The starting design was an antibody Fv seated against several helices and an acidic loop of the FAD assembly factor SdhE from Chromatiaceae. All structures and binding outcomes here were computed predictions, and none was measured in an assay.

Target sequence: MSKHSLHRLRWRCRRGLLELDLLLGNFLEISYESIPDEEKRAFETLLYHSDPDLWRYCLGEEPHPDPVTANVIAKIRRAALS

Starting design: VH: QVQLVQSGAEVKKPGASVKVSCKASGYTSTNYSMNWVRQAPRQGLEWMGMIDFFIGITRYAQKFKDRVTMTRDTSTSTVYMELSSLRSEDTAVYYCARIGDDYSGLNGLAYWGQGTLVTVSS VL: DIVMTQTPLSLSVTPGQPASISCRSSESLLSSNGKTYLYWYLHKPGQPPQLLIYLASNRASGVPDRFSGSGSGTDFTLKISRVEAEDVGVYYCMQSQDLPFTFGGGTKVEIK

Here is the predicted structure of the unmutated complex.
Amino acid sequence: MSKHSLHRLRWRCRRGLLELDLLLGNFLEISYESIPDEEKRAFETLLYHSDPDLWRYCLGEEPHPDPVTANVIAKIRRAALS
Amino acid sequence: QVQLVQSGAEVKKPGASVKVSCKASGYTSTNYSMNWVRQAPRQGLEWMGMIDFFIGITRYAQKFKDRVTMTRDTSTSTVYMELSSLRSEDTAVYYCARIGDDYSGLNGLAYWGQGTLVTVSS
Amino acid sequence: DIVMTQTPLSLSVTPGQPASISCRSSESLLSSNGKTYLYWYLHKPGQPPQLLIYLASNRASGVPDRFSGSGSGTDFTLKISRVEAEDVGVYYCMQSQDLPFTFGGGTKVEIK
């Protein structure tokens, strides 16, 4: 991944919501590089959701309709434990 | 089956704190958040906040933010709600509540504890 | 905060007759994911609240089909096609579109 792409991802993870920012930022630093390419693309797509919808999927117990994205969300949440 | 069992009624003086417990059974507690809702006498329902049982993140209604603390104990499947600096208007029945199993994560609170009466009087 | 306004404050209904309860939100409850985050609860004396309707129009498990929810955006209605004695209590709408979750002021339903 180019440095420009990673910097852009970090920027897009900053939503202005403390809990969500910590969750996404932690995942990006700890887990993102190690996930399959299909899941990396799903994560990038996930970040196009509105802040309320992204909050629902990550913290609000709203299941995501796409199975690949749902796996990414599960990994985002697991990373919070480390 | 899903059960939420709360601690018993409490009587407190103004300025004290109260800690209400909610023990979950009949499901894997780390898969769900827990919500707290209260009702004062002759009043409507009021959402106080929630705690994510798995990662421990909390969200509180602004009204309670400075006085409420929610915690969880994963080993006993128990959530606690502590309300400090009690006032007479905090007299209420306090409920814990969890979303339903409908697969959608819809925040429809389908499972409720039996309620805990907290009375604040001098 | 999203303000939820219920009307009427109370209803006195002859058994077997219909009842209709209105709920209006200060902001749209329709999310960009296409779902409408509006719920109806019945709070009977001596019991915890009971979920009746989720996502504006879906009956929760075990809720009789005489209960129906409708509406969109900011205007919502709960209908009871034929009120029975067991339907007595206070009905609340609730939204989960945004935090904090907020309830309407309640509608008390009584039997004449």

Binder residues are marked HC (heavy chain) or LC (light chain) and numbered sequentially along each chain; unmarked residues belong to the target. CDR-H2 lay across E19, W55, A80 and L81, with salt bridges from HC D52 to R77 and HC R59 to E19. CDR-L1 made polar contacts with S50, D53, R56 and E62, CDR-L3 met W55 and R56, and HC S33 and HC I99 reached E61. Each mutant was built on and compared with the template, meaning the best design so far.

The first mutant, HC Y103R, replaced a CDR-H3 tyrosine that grazed P63. Following this mutation, predicted binding was sharply reduced. No reliable pose emerged, and so slight an original contact did not explain the loss.

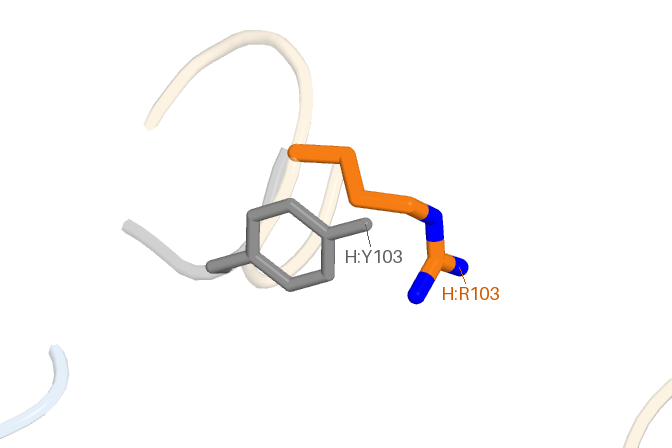
HC Y103R is overlaid on the template's pose, old side chain gray and new orange, with no target residue (blue elsewhere) near enough to draw. Only one of the repeated predictions is pictured each time, with dashes for its possible hydrogen bonds; a bond that most other predictions lack is treated as absent in the text.

LC S32H changed a CDR-L1 serine that hydrogen-bonded to S50 and D53. The computed call was that binding went down. The complex could not be placed with confidence; a histidine ring may have been too bulky where a small hydroxyl had fitted.

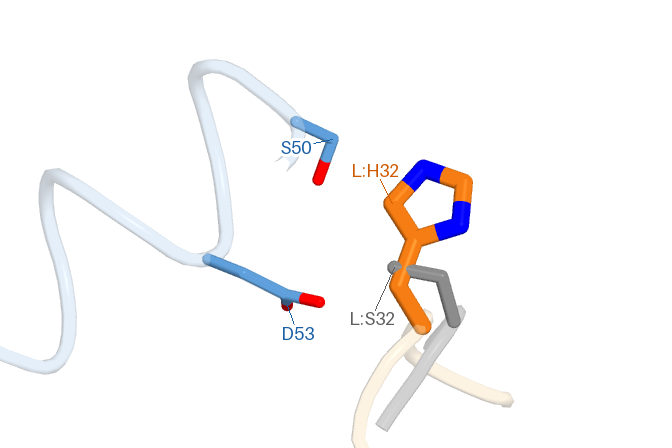
LC S32H is overlaid on the template's pose beside S50 and D53.

Next door, LC N33H replaced an asparagine that rested against D53 and shared a backbone hydrogen bond with it. For this mutant, predicted association was on par with the template. The histidine hydrogen-bonded to D53 and E62, and HC Y103 settled against P63, but LC S31 lost its bonds to D53 and R56. The gains and losses plausibly cancelled, and the mutation was not kept.

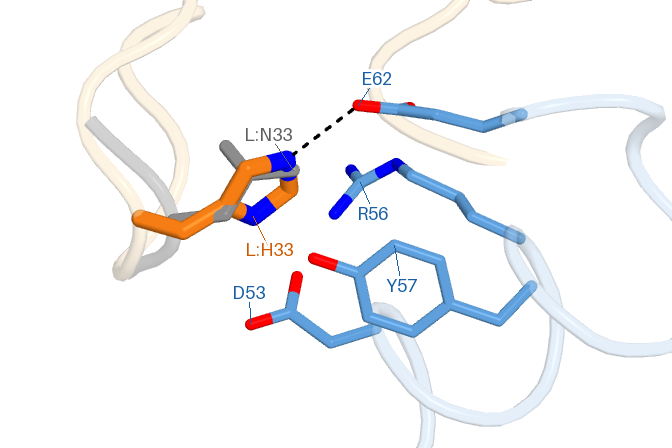
LC N33H is shown with D53, R56, Y57 and E62.

HC F54E, HC S104D and LC N33S together altered the CDR-H2 ring lying on L81, a CDR-H3 serine skimming E61, E62 and P63, and the asparagine at D53. They rendered the modelled binder far less sticky, with no dependable pose. An aspartate beside two target glutamates could have been repelled, though no mutation was isolated.

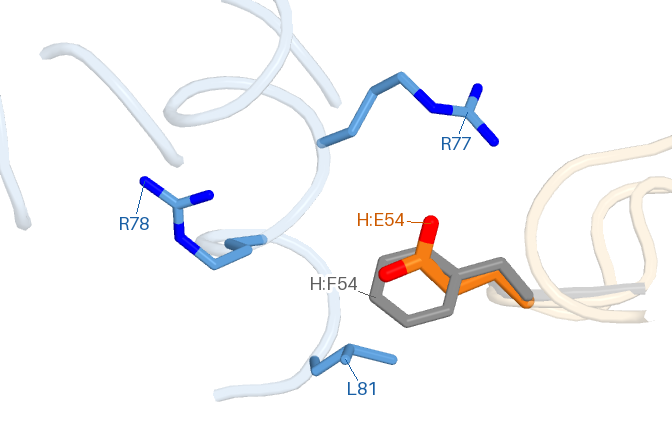
HC F54E is overlaid on the template's pose near R77, R78 and L81.

HC F54R and HC S104A revisited those heavy-chain sites, while LC S31G removed a hydroxyl bonded to D53 and R56. This combination was predicted to hinder binding severely. Its placement was uncertain; lost hydrogen bonds and an arginine close to R77 were both possible causes.

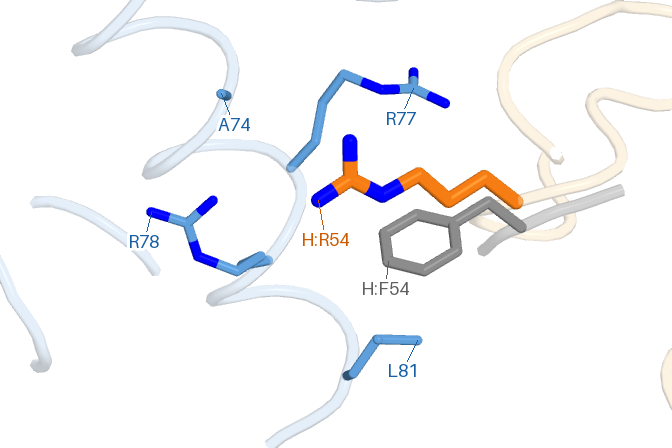
HC F54R is overlaid on the template's pose near A74, R77, R78 and L81.

HC I57H and LC Y37D changed a CDR-H2 isoleucine touching E19 and a CDR-L1 tyrosine that lay against R56 and E62, hydrogen-bonding to the latter. Following these mutations, predicted binding was reduced. No pose was trustworthy, but trading a ring for a short acid facing E62 may have contributed.

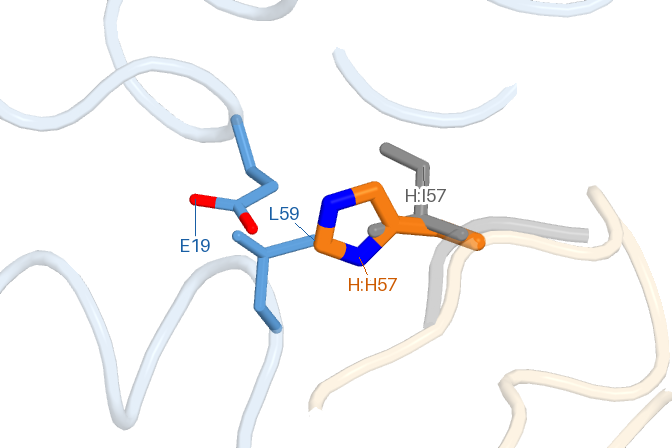
HC I57H is overlaid on the template's pose beside E19 and L59.

HC I55V trimmed one carbon from the CDR-H2 isoleucine touching A80. The prediction put binding down. Without a firm pose the reason remained tentative: valine was perhaps too short to fill this largely nonpolar patch.

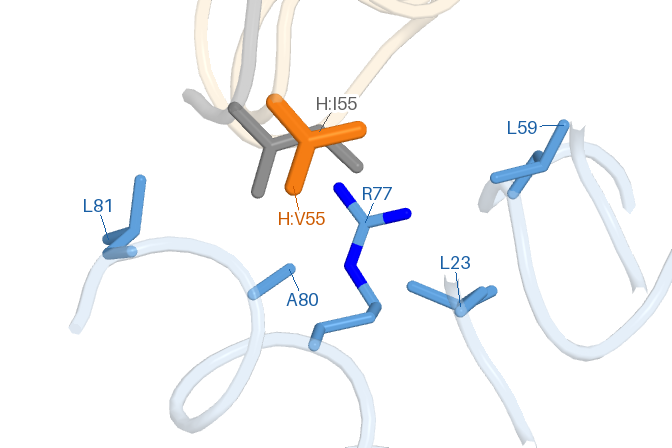
HC I55V is shown with L23, L59, R77, A80 and L81.

HC Y32F removed the hydroxyl from a CDR-H1 tyrosine that only brushed E61. For the binder carrying it, predicted association was favored over the template. The phenylalanine made no lasting target contact, but HC N31 gained a hydrogen bond to R77, LC N33 gained one to Y57, and HC M50 met E61. Bonds from HC S33 to E61, HC R59 to E19 and LC S31 to R56 were lost. The benefit seemed indirect, perhaps a small reseating of the loops, and this mutant became the template.

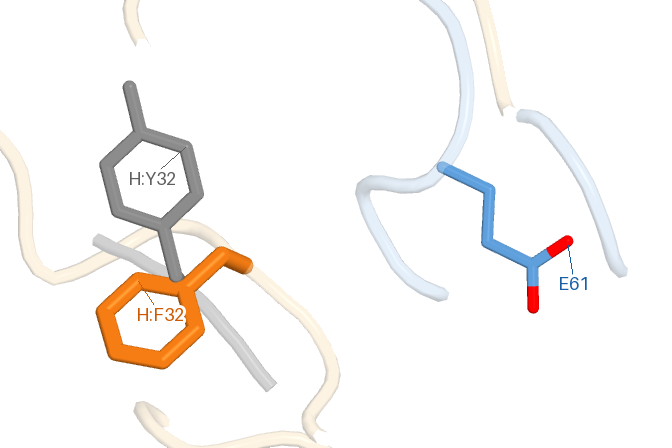
HC Y32F is shown beside E61.

HC M50I, HC D52R and LC S96H changed, respectively, a contact with E61, the salt-bridge partner of R77, and a CDR-L3 residue whose backbone bonded to R56. Together they made the modelled binder much less sticky. HC I50 had no stable contact, while HC R52 lay against W55 and L59 and bonded to the L59 backbone. LC H96 kept the backbone bond. R77 lost both its salt bridge and its bond from HC N31, a plausible source of the decline.

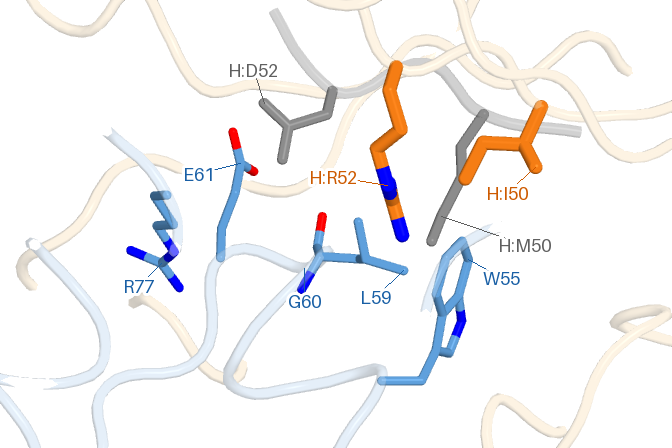
HC D52R and HC M50I are shown with W55, L59, G60, E61 and R77.

HC Y103D, LC Y37F and LC F101I altered three aromatics: the first now covered E61, E62 and P63, the second hydrogen-bonded to R56 and E62, and the third grazed E61. The set was predicted to hinder binding greatly and gave no reliable pose. Added negative charge at the acidic loop or the missing LC Y37 hydroxyl could have been responsible.

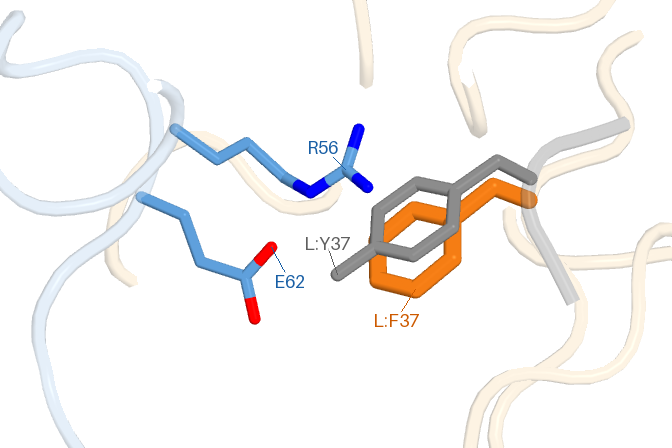
LC Y37F is overlaid on the template's pose beside R56 and E62.

HC Y103K, LC S31K and LC S32L replaced the same CDR-H3 tyrosine and both serines bonded to D53. Following these mutations, computed binding was greatly reduced, and the pose was unresolved. Positive charge near target acids apparently could not make up for losing the ring and two small hydrogen-bond donors.

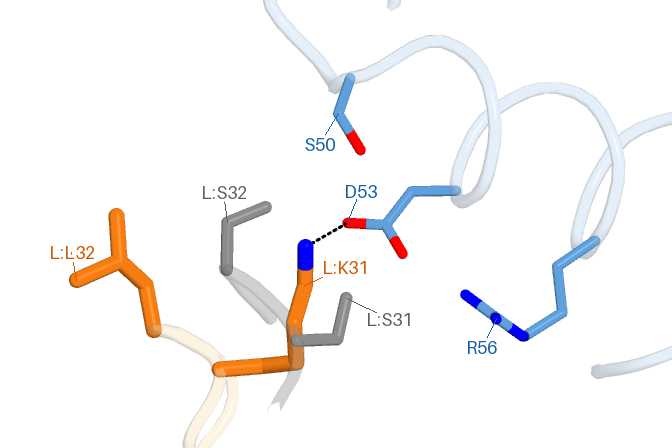
LC S31K and LC S32L are shown with S50, D53 and R56.

HC F54E, HC I55L and HC Y103D changed the ring on L81, the isoleucine now touching R77, A80 and L81, and the tyrosine over the acidic loop. The computed call had binding far down. No convincing pose formed. Every mutant with a charge at HC 103 had fared similarly, which cast suspicion on the aspartate without isolating it.

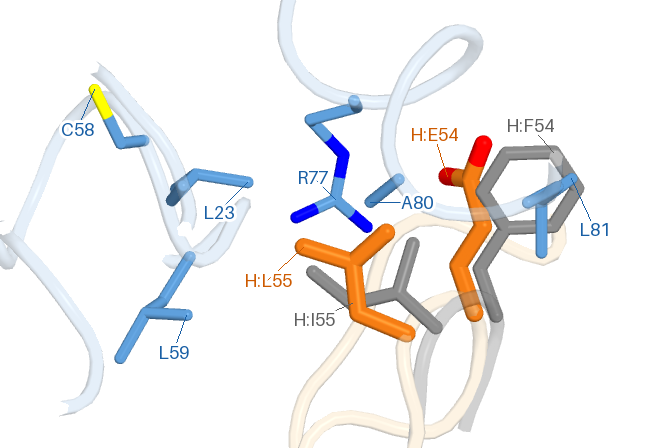
HC I55L and HC F54E are overlaid on the template's pose near L23, L59, R77, A80 and L81.

HC I99R in CDR-H3 and LC F101R in CDR-L3 replaced two nonpolar residues at E61, one pressed against it and one scarcely in reach. With this pair, predicted association was favored over the template. LC R101 formed a salt bridge with E61, while HC R99 lay against E61 and hydrogen-bonded to the G60 backbone. HC S33 also bonded to E61, HC D52 met L59, and HC L106 met E62. The arginines probably suited this acidic loop better than hydrocarbon had, though their shares were not separated. Both entered the template.

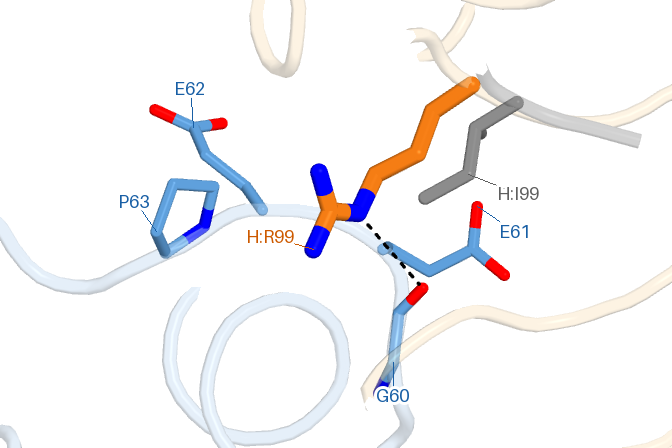
HC I99R is shown with G60, E61, E62 and P63.

HC I55M put a longer, flexible chain where isoleucine touched R77, A80 and L81. It left the modelled binder about as sticky as before. Methionine reached L23, R77 and A80, and HC F54 met R77, while LC D98 and LC L99 lost contact with P52 and W55, respectively. Unlike valine, methionine seemed large enough for the patch, but the template stayed unchanged.

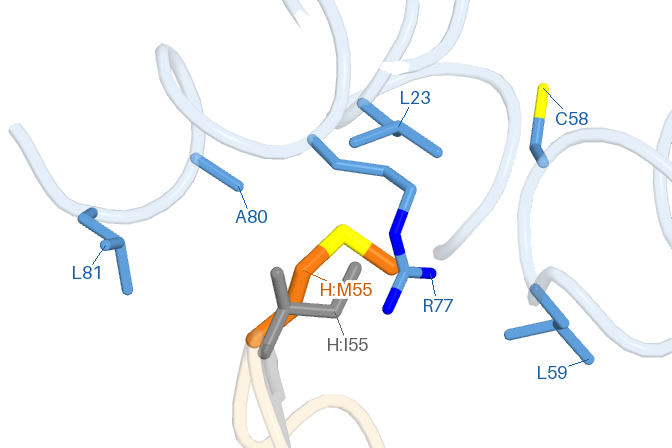
HC I55M is shown with L23, C58, L59, R77, A80 and L81.

HC G105M added a side chain at a CDR-H3 position with no consistent target contact. It was predicted to be roughly binding-neutral and was not kept. Although LC Y37 stopped packing against E62, the methionine found no partner, which probably explained why it mattered so little.

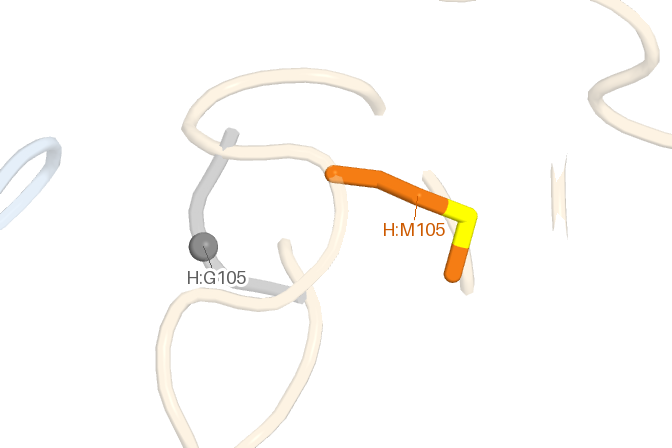
HC G105M is shown with the template overlaid on the mutant's pose and no target residue close enough to draw.

HC F54E, HC I55L and HC N107Y changed the CDR-H2 pair facing R77, A80 and L81, plus a CDR-H3 asparagine with no regular partner. Following these mutations, predicted binding was enhanced, and all three entered the template. HC E54 formed a salt bridge with R77, HC L55 lay against R77 and L81, and HC Y107 rested on E62. HC L106 left E62, and HC S33 lost its bond to E61. The same CDR-H2 pair had fared badly alongside HC Y103D on an earlier template, so its value probably depended on context, and no single mutation could be credited.

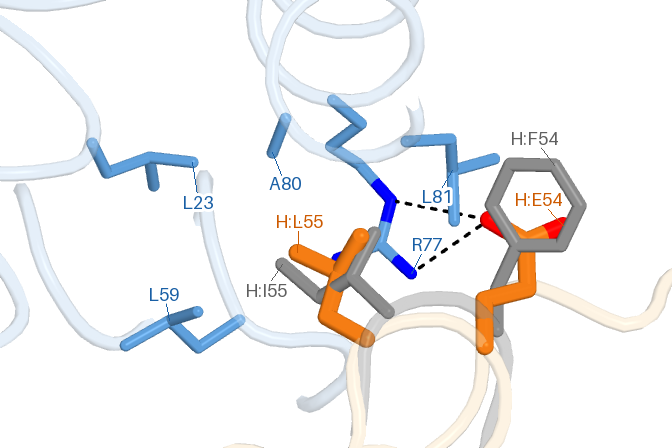
HC I55L and HC F54E are shown with L23, L59, R77, A80 and L81.

HC D52W and LC Y37K replaced the aspartate that touched L59 and paired with R77, and the tyrosine bonded to R56 and E62. The predicted call was that binding fell steeply. No pose was dependable. Tryptophan could not supply the salt bridge, and lysine may have been repelled by R56.

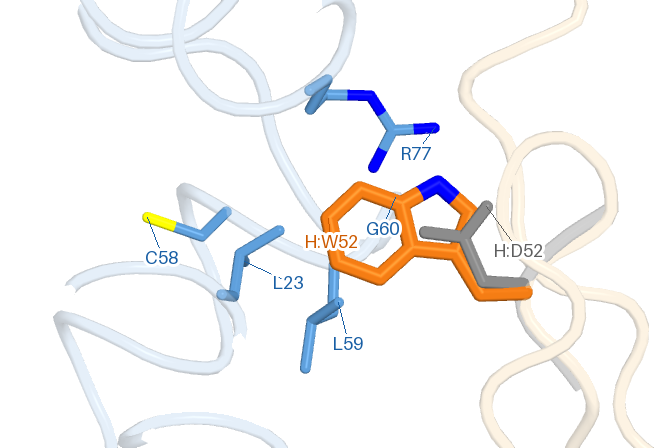
HC D52W is overlaid on the template's pose near L23, C58, L59, G60 and R77.

The best design overall carried HC Y32F, HC F54E, HC I55L, HC I99R, HC N107Y and LC F101R. Its predicted binding was far better than that of the starting design, and its interface was modelled with confidence.

Final design: VH: QVQLVQSGAEVKKPGASVKVSCKASGYTSTNFSMNWVRQAPRQGLEWMGMIDFELGITRYAQKFKDRVTMTRDTSTSTVYMELSSLRSEDTAVYYCARRGDDYSGLYGLAYWGQGTLVTVSS VL: DIVMTQTPLSLSVTPGQPASISCRSSESLLSSNGKTYLYWYLHKPGQPPQLLIYLASNRASGVPDRFSGSGSGTDFTLKISRVEAEDVGVYYCMQSQDLPRTFGGGTKVEIK

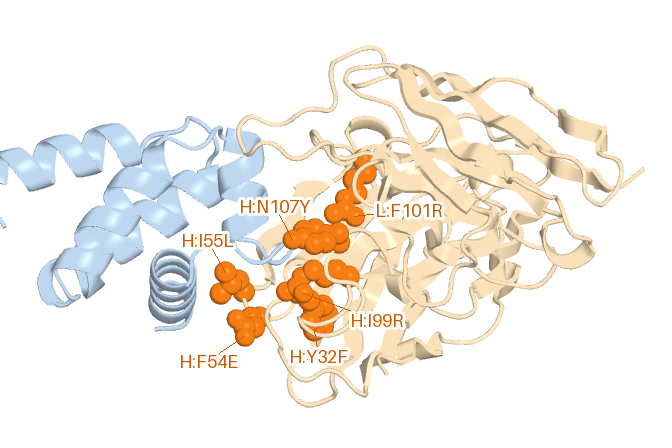
The final complex is shown with the target pale blue, the binder pale orange, and side chains differing from the start as orange spheres.

The predictions favored matching each part of this site with its own chemistry. At E61 they favored arginines at HC 99 and LC 101, taken together, while LC K35, LC Y37 and HC Y107 surrounded E62. R77 was best served by acids at HC 52 and HC 54 and a hydrogen bond from HC N31, with a nonpolar side chain larger than valine at HC 55. D53 suited small polar residues at LC 31 and LC 32, and accepted asparagine or histidine at LC 33. R56 was held by LC Y37 and the CDR-L3 backbone, W55 by HC R59 and LC L99, and E19 and L59 by HC I57. Phenylalanine was preferred to tyrosine at HC 32 despite making no lasting contact.

The clearest things to avoid, each tested alone, were arginine at HC 103, histidine at LC 32 and valine at HC 55. The predictions also disfavored other charges at HC 103 and every replacement tried for HC D52 or LC Y37, although that evidence came only from combined mutations.